# Swapping nanobody side chains against a DUF6429 protein

The target is a DUF6429 domain-containing protein from Bacillota, or possibly one domain of it. Its site consists mostly of strands and loops, with aromatic side chains among polar ones.

Target sequence: MSNNMTVEQAIKELTLLLLYLTSWEEDEPFGKFHRSWKGYDFDVLNELTDENLITGSHKAKSVYLTEQGVEKAKELVEKYLGRNK

Starting nanobody: QWQLVESGGGLVQAGGSLRLSCTASGFIDDGVIVGWYRQTAGNEREWVAFIYGKGFTRYADSVKGRFTISRDNAKNTVYLQMNSLKPEDTAVYYCAAYDPEDKVLSWGQGTPVTVSS

The two are predicted to dock like this:
């Protein structure tokens, strides 16, 4: 990871982290999913969707974090909230 | 709510293949979870596979590597390709569609699959 992350990349990264930190696990008929409200810039949400980190209907008020999205978000938890801080 | 119609079930020998189809009465957008459950006599229905979003899939451990779920949005149809079938796969297979926003779950009538040894 470069030390020279752009503001846009930082916003996207932090948005994924916030989606994860405010997510809840909800029992669904087909298993448990991490869900989170769409409280962020739609262009950023679209970028995260295009990267397969979140998914969901355009008309929905919430998104699901994909397995890849959860894995990435857990790395961001260590980056921003890790015990060495 | 959707009306779901399954087809493709039947009798097949172990090691064989079947493809199940589930056709919905209306458009299913990417926010709807669509998949398959199965049920043997005297047991609860168990989920088998589902598809969601831009084609994200999940499989029960017992079928992983042998079954493939896919979707044709133009036909409002979801498929379950079942390969390397085992007698343990014998069940009634149900299509289900779930809208997580409205918490609405629709079931098909079921299609029986029998795998003989």
């Amino acid at each position: 990871m470069s030390n020279n992350m752009t503001v846009e990349q930082a916003i996207k990264e932090l948005t994924l982290l916030l989606l994860y930190l405010t997510s809840w696990e909800e029992d669904e008929p087909f298993g448990k999913f991490h869900r989170s409200w769409k409280g962020y810039d739609f262009d950023v949400l679209n970028e995260l969707t295009d990267e397969n980190l979140i998914t969901g209907s355009h008309k929905a008020k919430s998104v699901y974090l994909t397995e890849q999205g959860v894995e990435k978000a857990k790395e961001l938890v260590e980056k921003y909230l890790g015990r060495n801080k | 709510q959707w009306q779901l119609v399954e087809s493709g079930g039947g009798l097949v020998q172990a090691g064989g293949s079947l493809r199940l189809s589930c056709t919905a009465s209306g458009f299913i957008d990417d926010g709807v979870i669509v998949g398959w459950y199965r049920q043997t006599a005297g047991n609860e229905r168990e989920w088998v596979a589902f598809i969601y979003g831009k084609g994200f899939t999940r499989y029960a451990d017992s079928v992983k590597g042998r079954f493939t779920i896919s979707r044709d949005n133009a036909k409002n149809t979801v498929y379950l390709q079942m390969n390397s079938l085992k007698p343990e796969d014998t069940a009634v297979y149900y299509c289900a569609a779930y809208d997580p926003e409205d918490k609405v779950l629709s079931w098909g009538q079921g299609t029986p699959v029998t795998v003989s040894s």

Both chains are numbered sequentially, without an antibody scheme. The site includes target E28 to R35 and T55 to T66. All structures are computer models, and effects on binding are predicted from them, not measured.

## D29S+P100F

Binder D29 grazes target S57, and P100 in CDR3 rests on target Y64. Does predicted binding rise after D29S+P100F?

No, it stays about level, and the starting design stands. S29 has no steady partner, while F100 reaches target E28, F33 and Y64. The extra packing brings no evident net benefit.

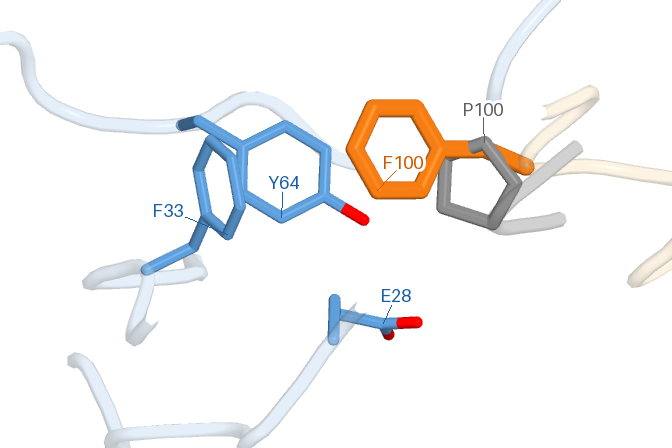
P100F, with the old side chain gray, the new one orange, and target E28, F33 and Y64 blue. Throughout, dashed lines are the polar contacts of just the one model drawn; the discussion ignores those that don't recur across predictions.

## F56W

Binder F56 in CDR2 lies against target N52, T55 and T66. True or false: F56W costs predicted binding?

False: the mutant gains and becomes the best design so far. W56 covers target F33, T55, Y64 and T66, its larger ring probably helping by reaching the aromatic residues.

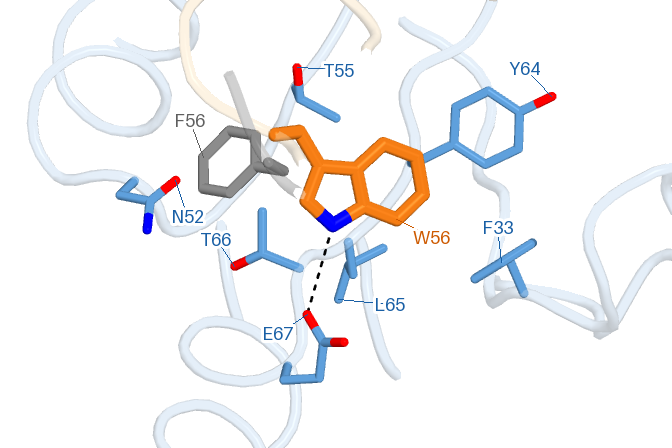
F56W beside target F33, T55, Y64 and T66.

## K54Q

Binder K54 in CDR2 now lacks a steady partner. Is K54Q predicted to bind worse than the best design so far?

No, it is roughly equivalent and is not kept. Q54 meets target T49, but binder Y98 loses its hydrogen bond to target E28, perhaps an even trade.

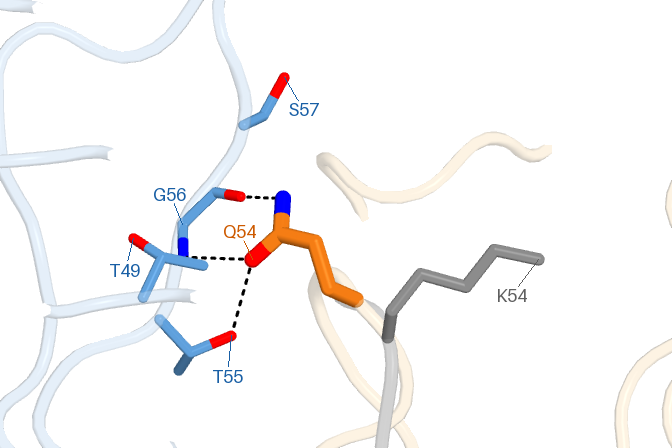
K54Q near target T49, T55, G56 and S57.

## V34T

Binder V34 in CDR1 makes no lasting target contact. Does modelled binding rise after V34T?

No, it stays flat, and the swap is set aside. Threonine, similar in size, also stays off the target, which may explain the indifference.

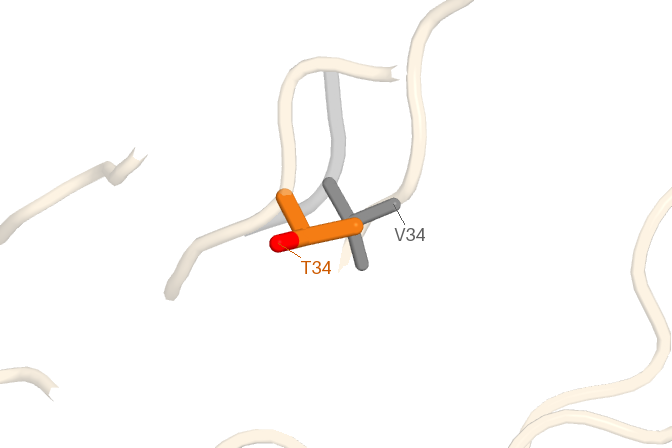
V34T, with no target residue close enough to draw.

## Y52N+K103D

Binder Y52 in CDR2 touches target T55, G56 and Y64. K103 in CDR3 forms a salt bridge with target E26 but sits near the like-charged target R35. True or false: Y52N+K103D sacrifices predicted binding?

False: it improves, and both swaps carry forward. Binder N52 hydrogen-bonds to target T55, while D103 has no steady partner. Binder D29 and K54 gain hydrogen bonds to target S57 and the G56 backbone, though other polar links disappear. A snugger CDR2 fit or relief of charge repulsion could be responsible.

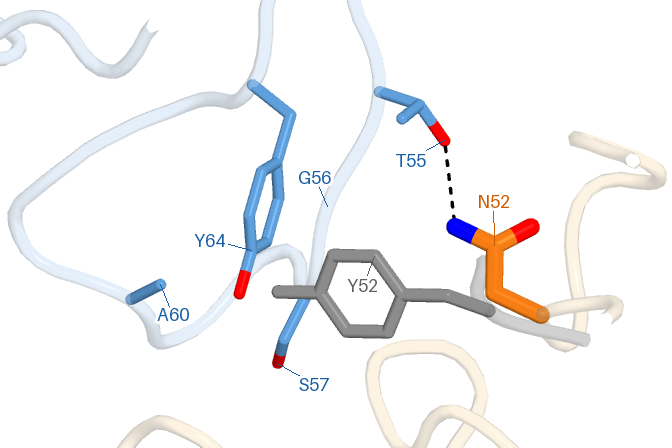
Y52N beside target T55, G56, S57 and Y64.

## D29L+K54Y

Binder D29 hydrogen-bonds to target S57, while K54 touches target T49 and bonds to the G56 backbone. Is D29L+K54Y expected to bind worse?

Yes, far worse, and it is dropped. L29 loses its partner, although Y54 lies along target G56 to H58 and hydrogen-bonds to H58. The new contacts apparently cannot replace the old, but either swap could be at fault.

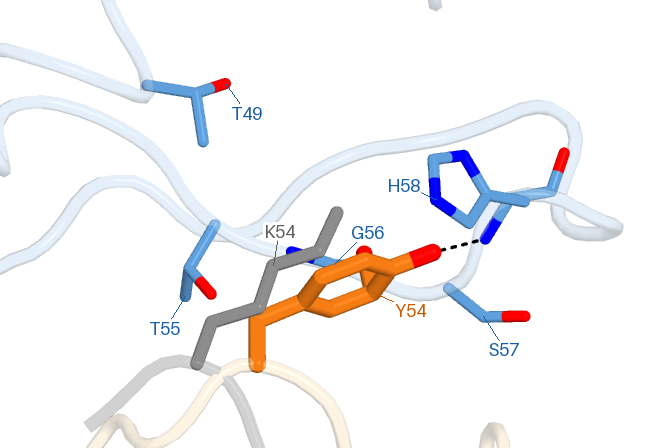
K54Y near target T49, G56, S57 and H58.

## I33L+F50Y+E101Y

Binder I33 touches target F30 and Y64, F50 meets target F30 and F33, and E101 rests on target A60. Does predicted binding rise after I33L+F50Y+E101Y?

No, it falls sharply, and the mutant is discarded. The model cannot place it reliably, so its contacts are unknown. Disturbed packing around target F30 is one possibility.

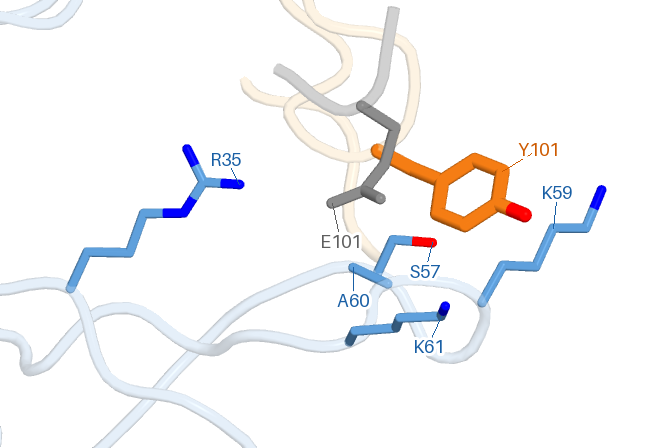
E101Y near target R35, K59, A60 and K61.

## E101W

Binder E101 in CDR3 leans on target A60. True or false: E101W costs predicted binding?

True, so glutamate stays. W101 spreads over target K59, A60 and K61, but this positively charged neighborhood probably suits an acid better than a bulky ring.

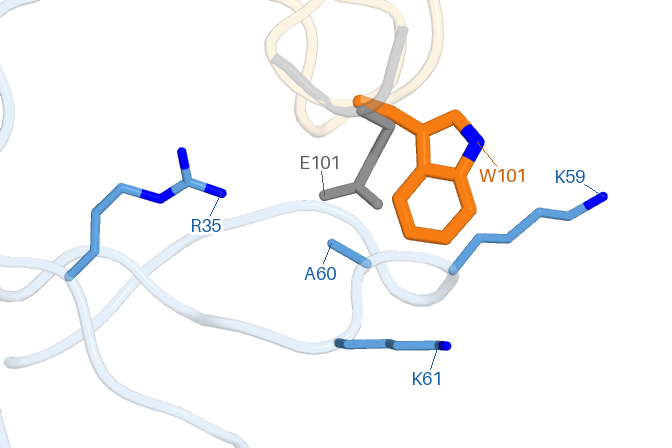
E101W beside target R35, K59, A60 and K61.

## D29G+G31R+F50R

In the binder's CDR1, D29 bonds to target S57 and G31 skims target G56 and S57. Binder F50 sits against target F30 and F33. Is D29G+G31R+F50R a worse binder in the model?

Yes, much worse, and it is rejected. No dependable arrangement emerges. Placing a charge against the target's phenylalanines is a plausible cause, though the other swaps may contribute.

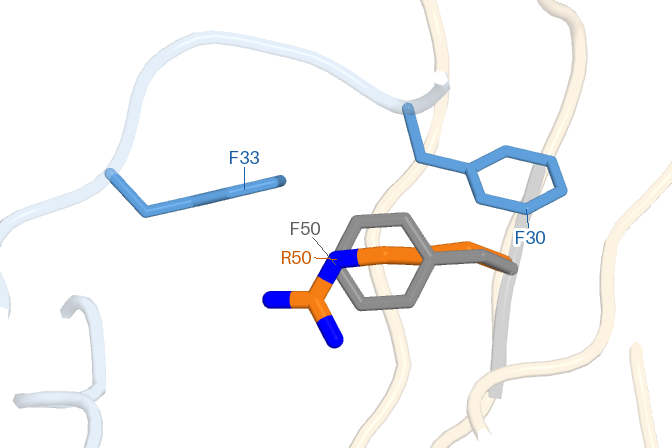
F50R laid onto the earlier design's pose, with target F30 and F33.

## N52Y+Y98M+E101D

Binder N52 bonds to target T55, Y98 covers target E28 to F30, and E101 touches target A60. Does computed binding rise after N52Y+Y98M+E101D?

No, it falls, and none is kept. Y52 bonds to the target's S57 backbone and D101 forms a salt bridge with target R35, but M98 touches only target P29. Binder D29 and K54 also lose their hydrogen bonds, so the losses may outweigh the gains.

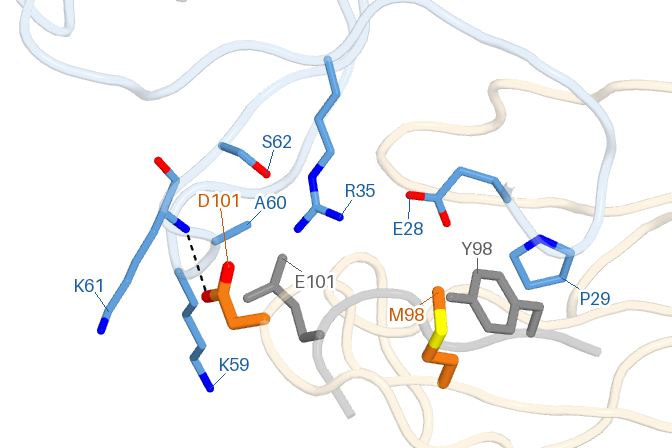
E101D and Y98M with target E28, P29, R35, A60 and K61.

## D30K+W56N+P100A

Binder D30 brushes target S57 and H58, W56 covers target F33, T55, Y64 and T66, and P100 meets target Y64. True or false: D30K+W56N+P100A forfeits predicted binding?

True, by a wide margin, and it is dropped. Its position on the target is uncertain. Shrinking two side chains that flank target Y64 may remove essential packing.

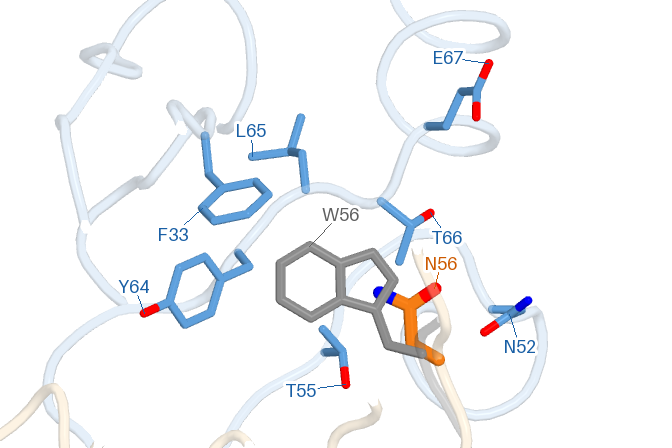
W56N laid onto the earlier design's pose, with target F33, T55, Y64 and T66.

## I33L+G35N

In the binder's CDR1, I33 contacts target F30 and Y64, while G35 just reaches F30. Is I33L+G35N predicted to bind worse?

Yes, so neither swap stays. L33 keeps target F30 but loses Y64, and N35 adds little contact. Binder Y37 also lets go of target P29 and F30, suggesting that the altered shapes unsettle this loop's fit.

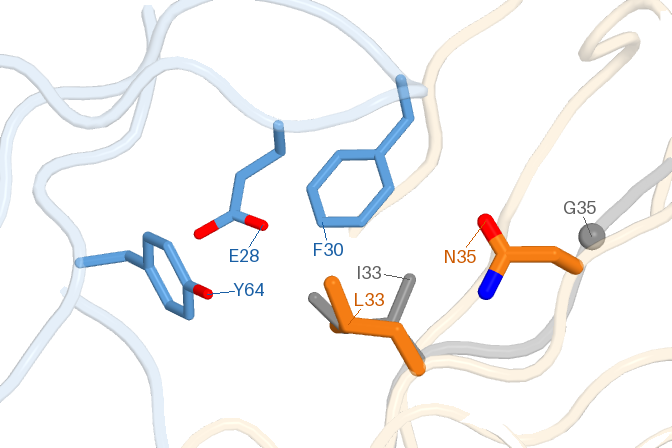
I33L and G35N near target E28, F30 and Y64.

## V34T+K54Q+R58G

Binder V34 grazes target F30, K54 touches target T49 and bonds to the G56 backbone, and R58 in CDR2 brushes target F33 and E67. Does predicted binding rise after V34T+K54Q+R58G?

Yes, greatly, making this the best design so far. Q54 keeps the backbone bond and adds a hydrogen bond to target T55. T34 remains marginal, and G58 has no steady contact. V34T and K54Q each changed little alone in an earlier design, so the gain may reflect R58G, the combination or the changed surroundings.

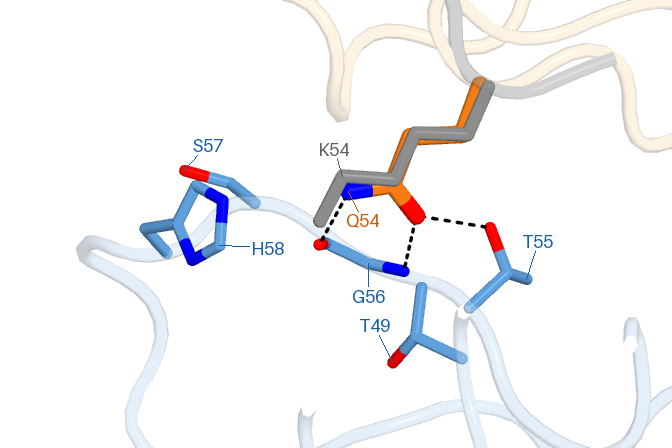
K54Q beside target T49, T55 and G56.

## G31Q+Q54T+W56L

Binder G31 skims target S57, Q54 bonds to target T55 and G56, and W56 spans target F33, T55, Y64 and T66. True or false: G31Q+Q54T+W56L weakens modelled binding?

True, severely, and it is discarded. Q31 touches target S57, T54 bonds only to target T55, and L56 retains only target T66. Lost aromatic packing and the missing backbone bond are both likely contributors.

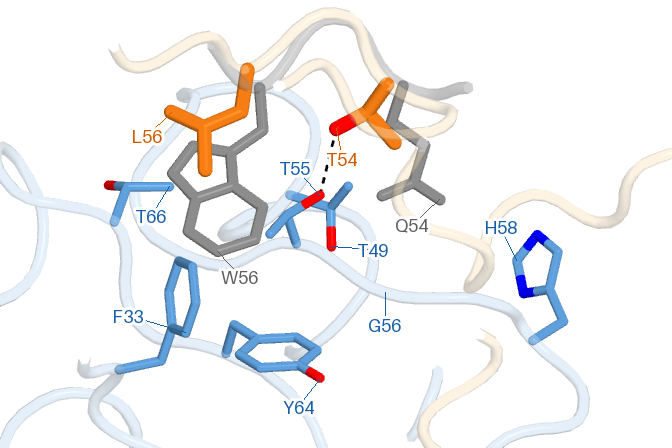
W56L and Q54T with target F33, T55, G56, Y64 and T66.

## V32I

Binder V32 in CDR1 has no regular target partner. Is V32I expected to bind worse?

No, it is about equal, and valine stays. I32 likewise makes no steady contact, so its extra carbon probably matters little.

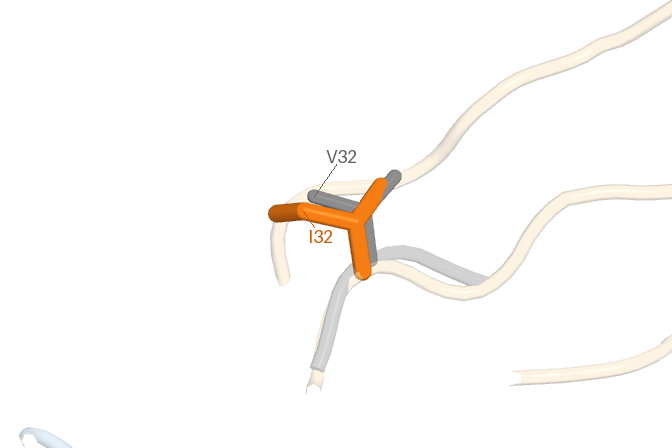
V32I, with no target residue near enough to show.

## W56G

Binder W56 lies across target F33, T55, Y64 and T66. Does predicted binding rise after W56G?

No, it drops steeply, and tryptophan stays. Glycine holds none of those contacts, and binder D29 loses its bond to target S57. This lone swap supports the inference that the large ring anchors the interface.

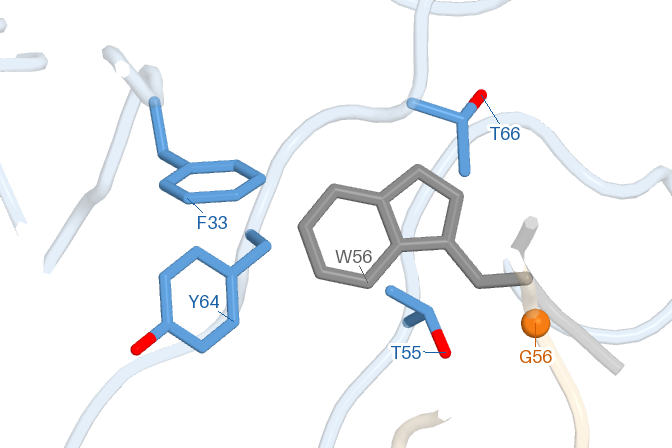
W56G beside target F33, T55, Y64 and T66.

## What the target wants

The best design overall carries V34T+Y52N+K54Q+F56W+R58G+K103D. It is predicted to bind far better than the start, with a confidently modelled interface.

Final sequence: QWQLVESGGGLVQAGGSLRLSCTASGFIDDGVITGWYRQTAGNEREWVAFINGQGWTGYADSVKGRFTISRDNAKNTVYLQMNSLKPEDTAVYYCAAYDPEDDVLSWGQGTPVTVSS

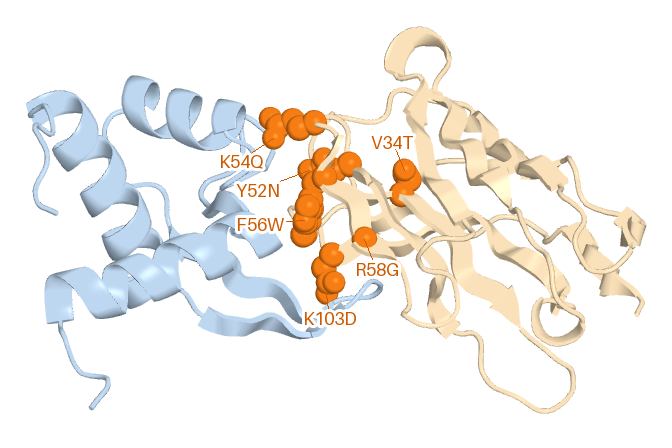
The final complex, with the target pale blue, the binder pale orange and side chains that differ from the start as orange spheres.

The predictions favor tryptophan at binder position 56, against target F33 and Y64. They also favor keeping the hydrophobic and aromatic cradle around target P29 and F30, formed by binder I33, Y37, W47, F50, Y98 and L105.

Along target T55 to S57, the preferred designs offer hydrogen-bonding side chains: binder D29, N52 and Q54. Giving up positive charge at binder 58 and 103 accompanies predicted gains, though neither swap is tested alone.

The predictions argue against shrinking binder 56, putting a bulky aromatic in place of binder E101, or reshaping the cradle around target F30. A larger side chain is not favored merely because it touches more of the target.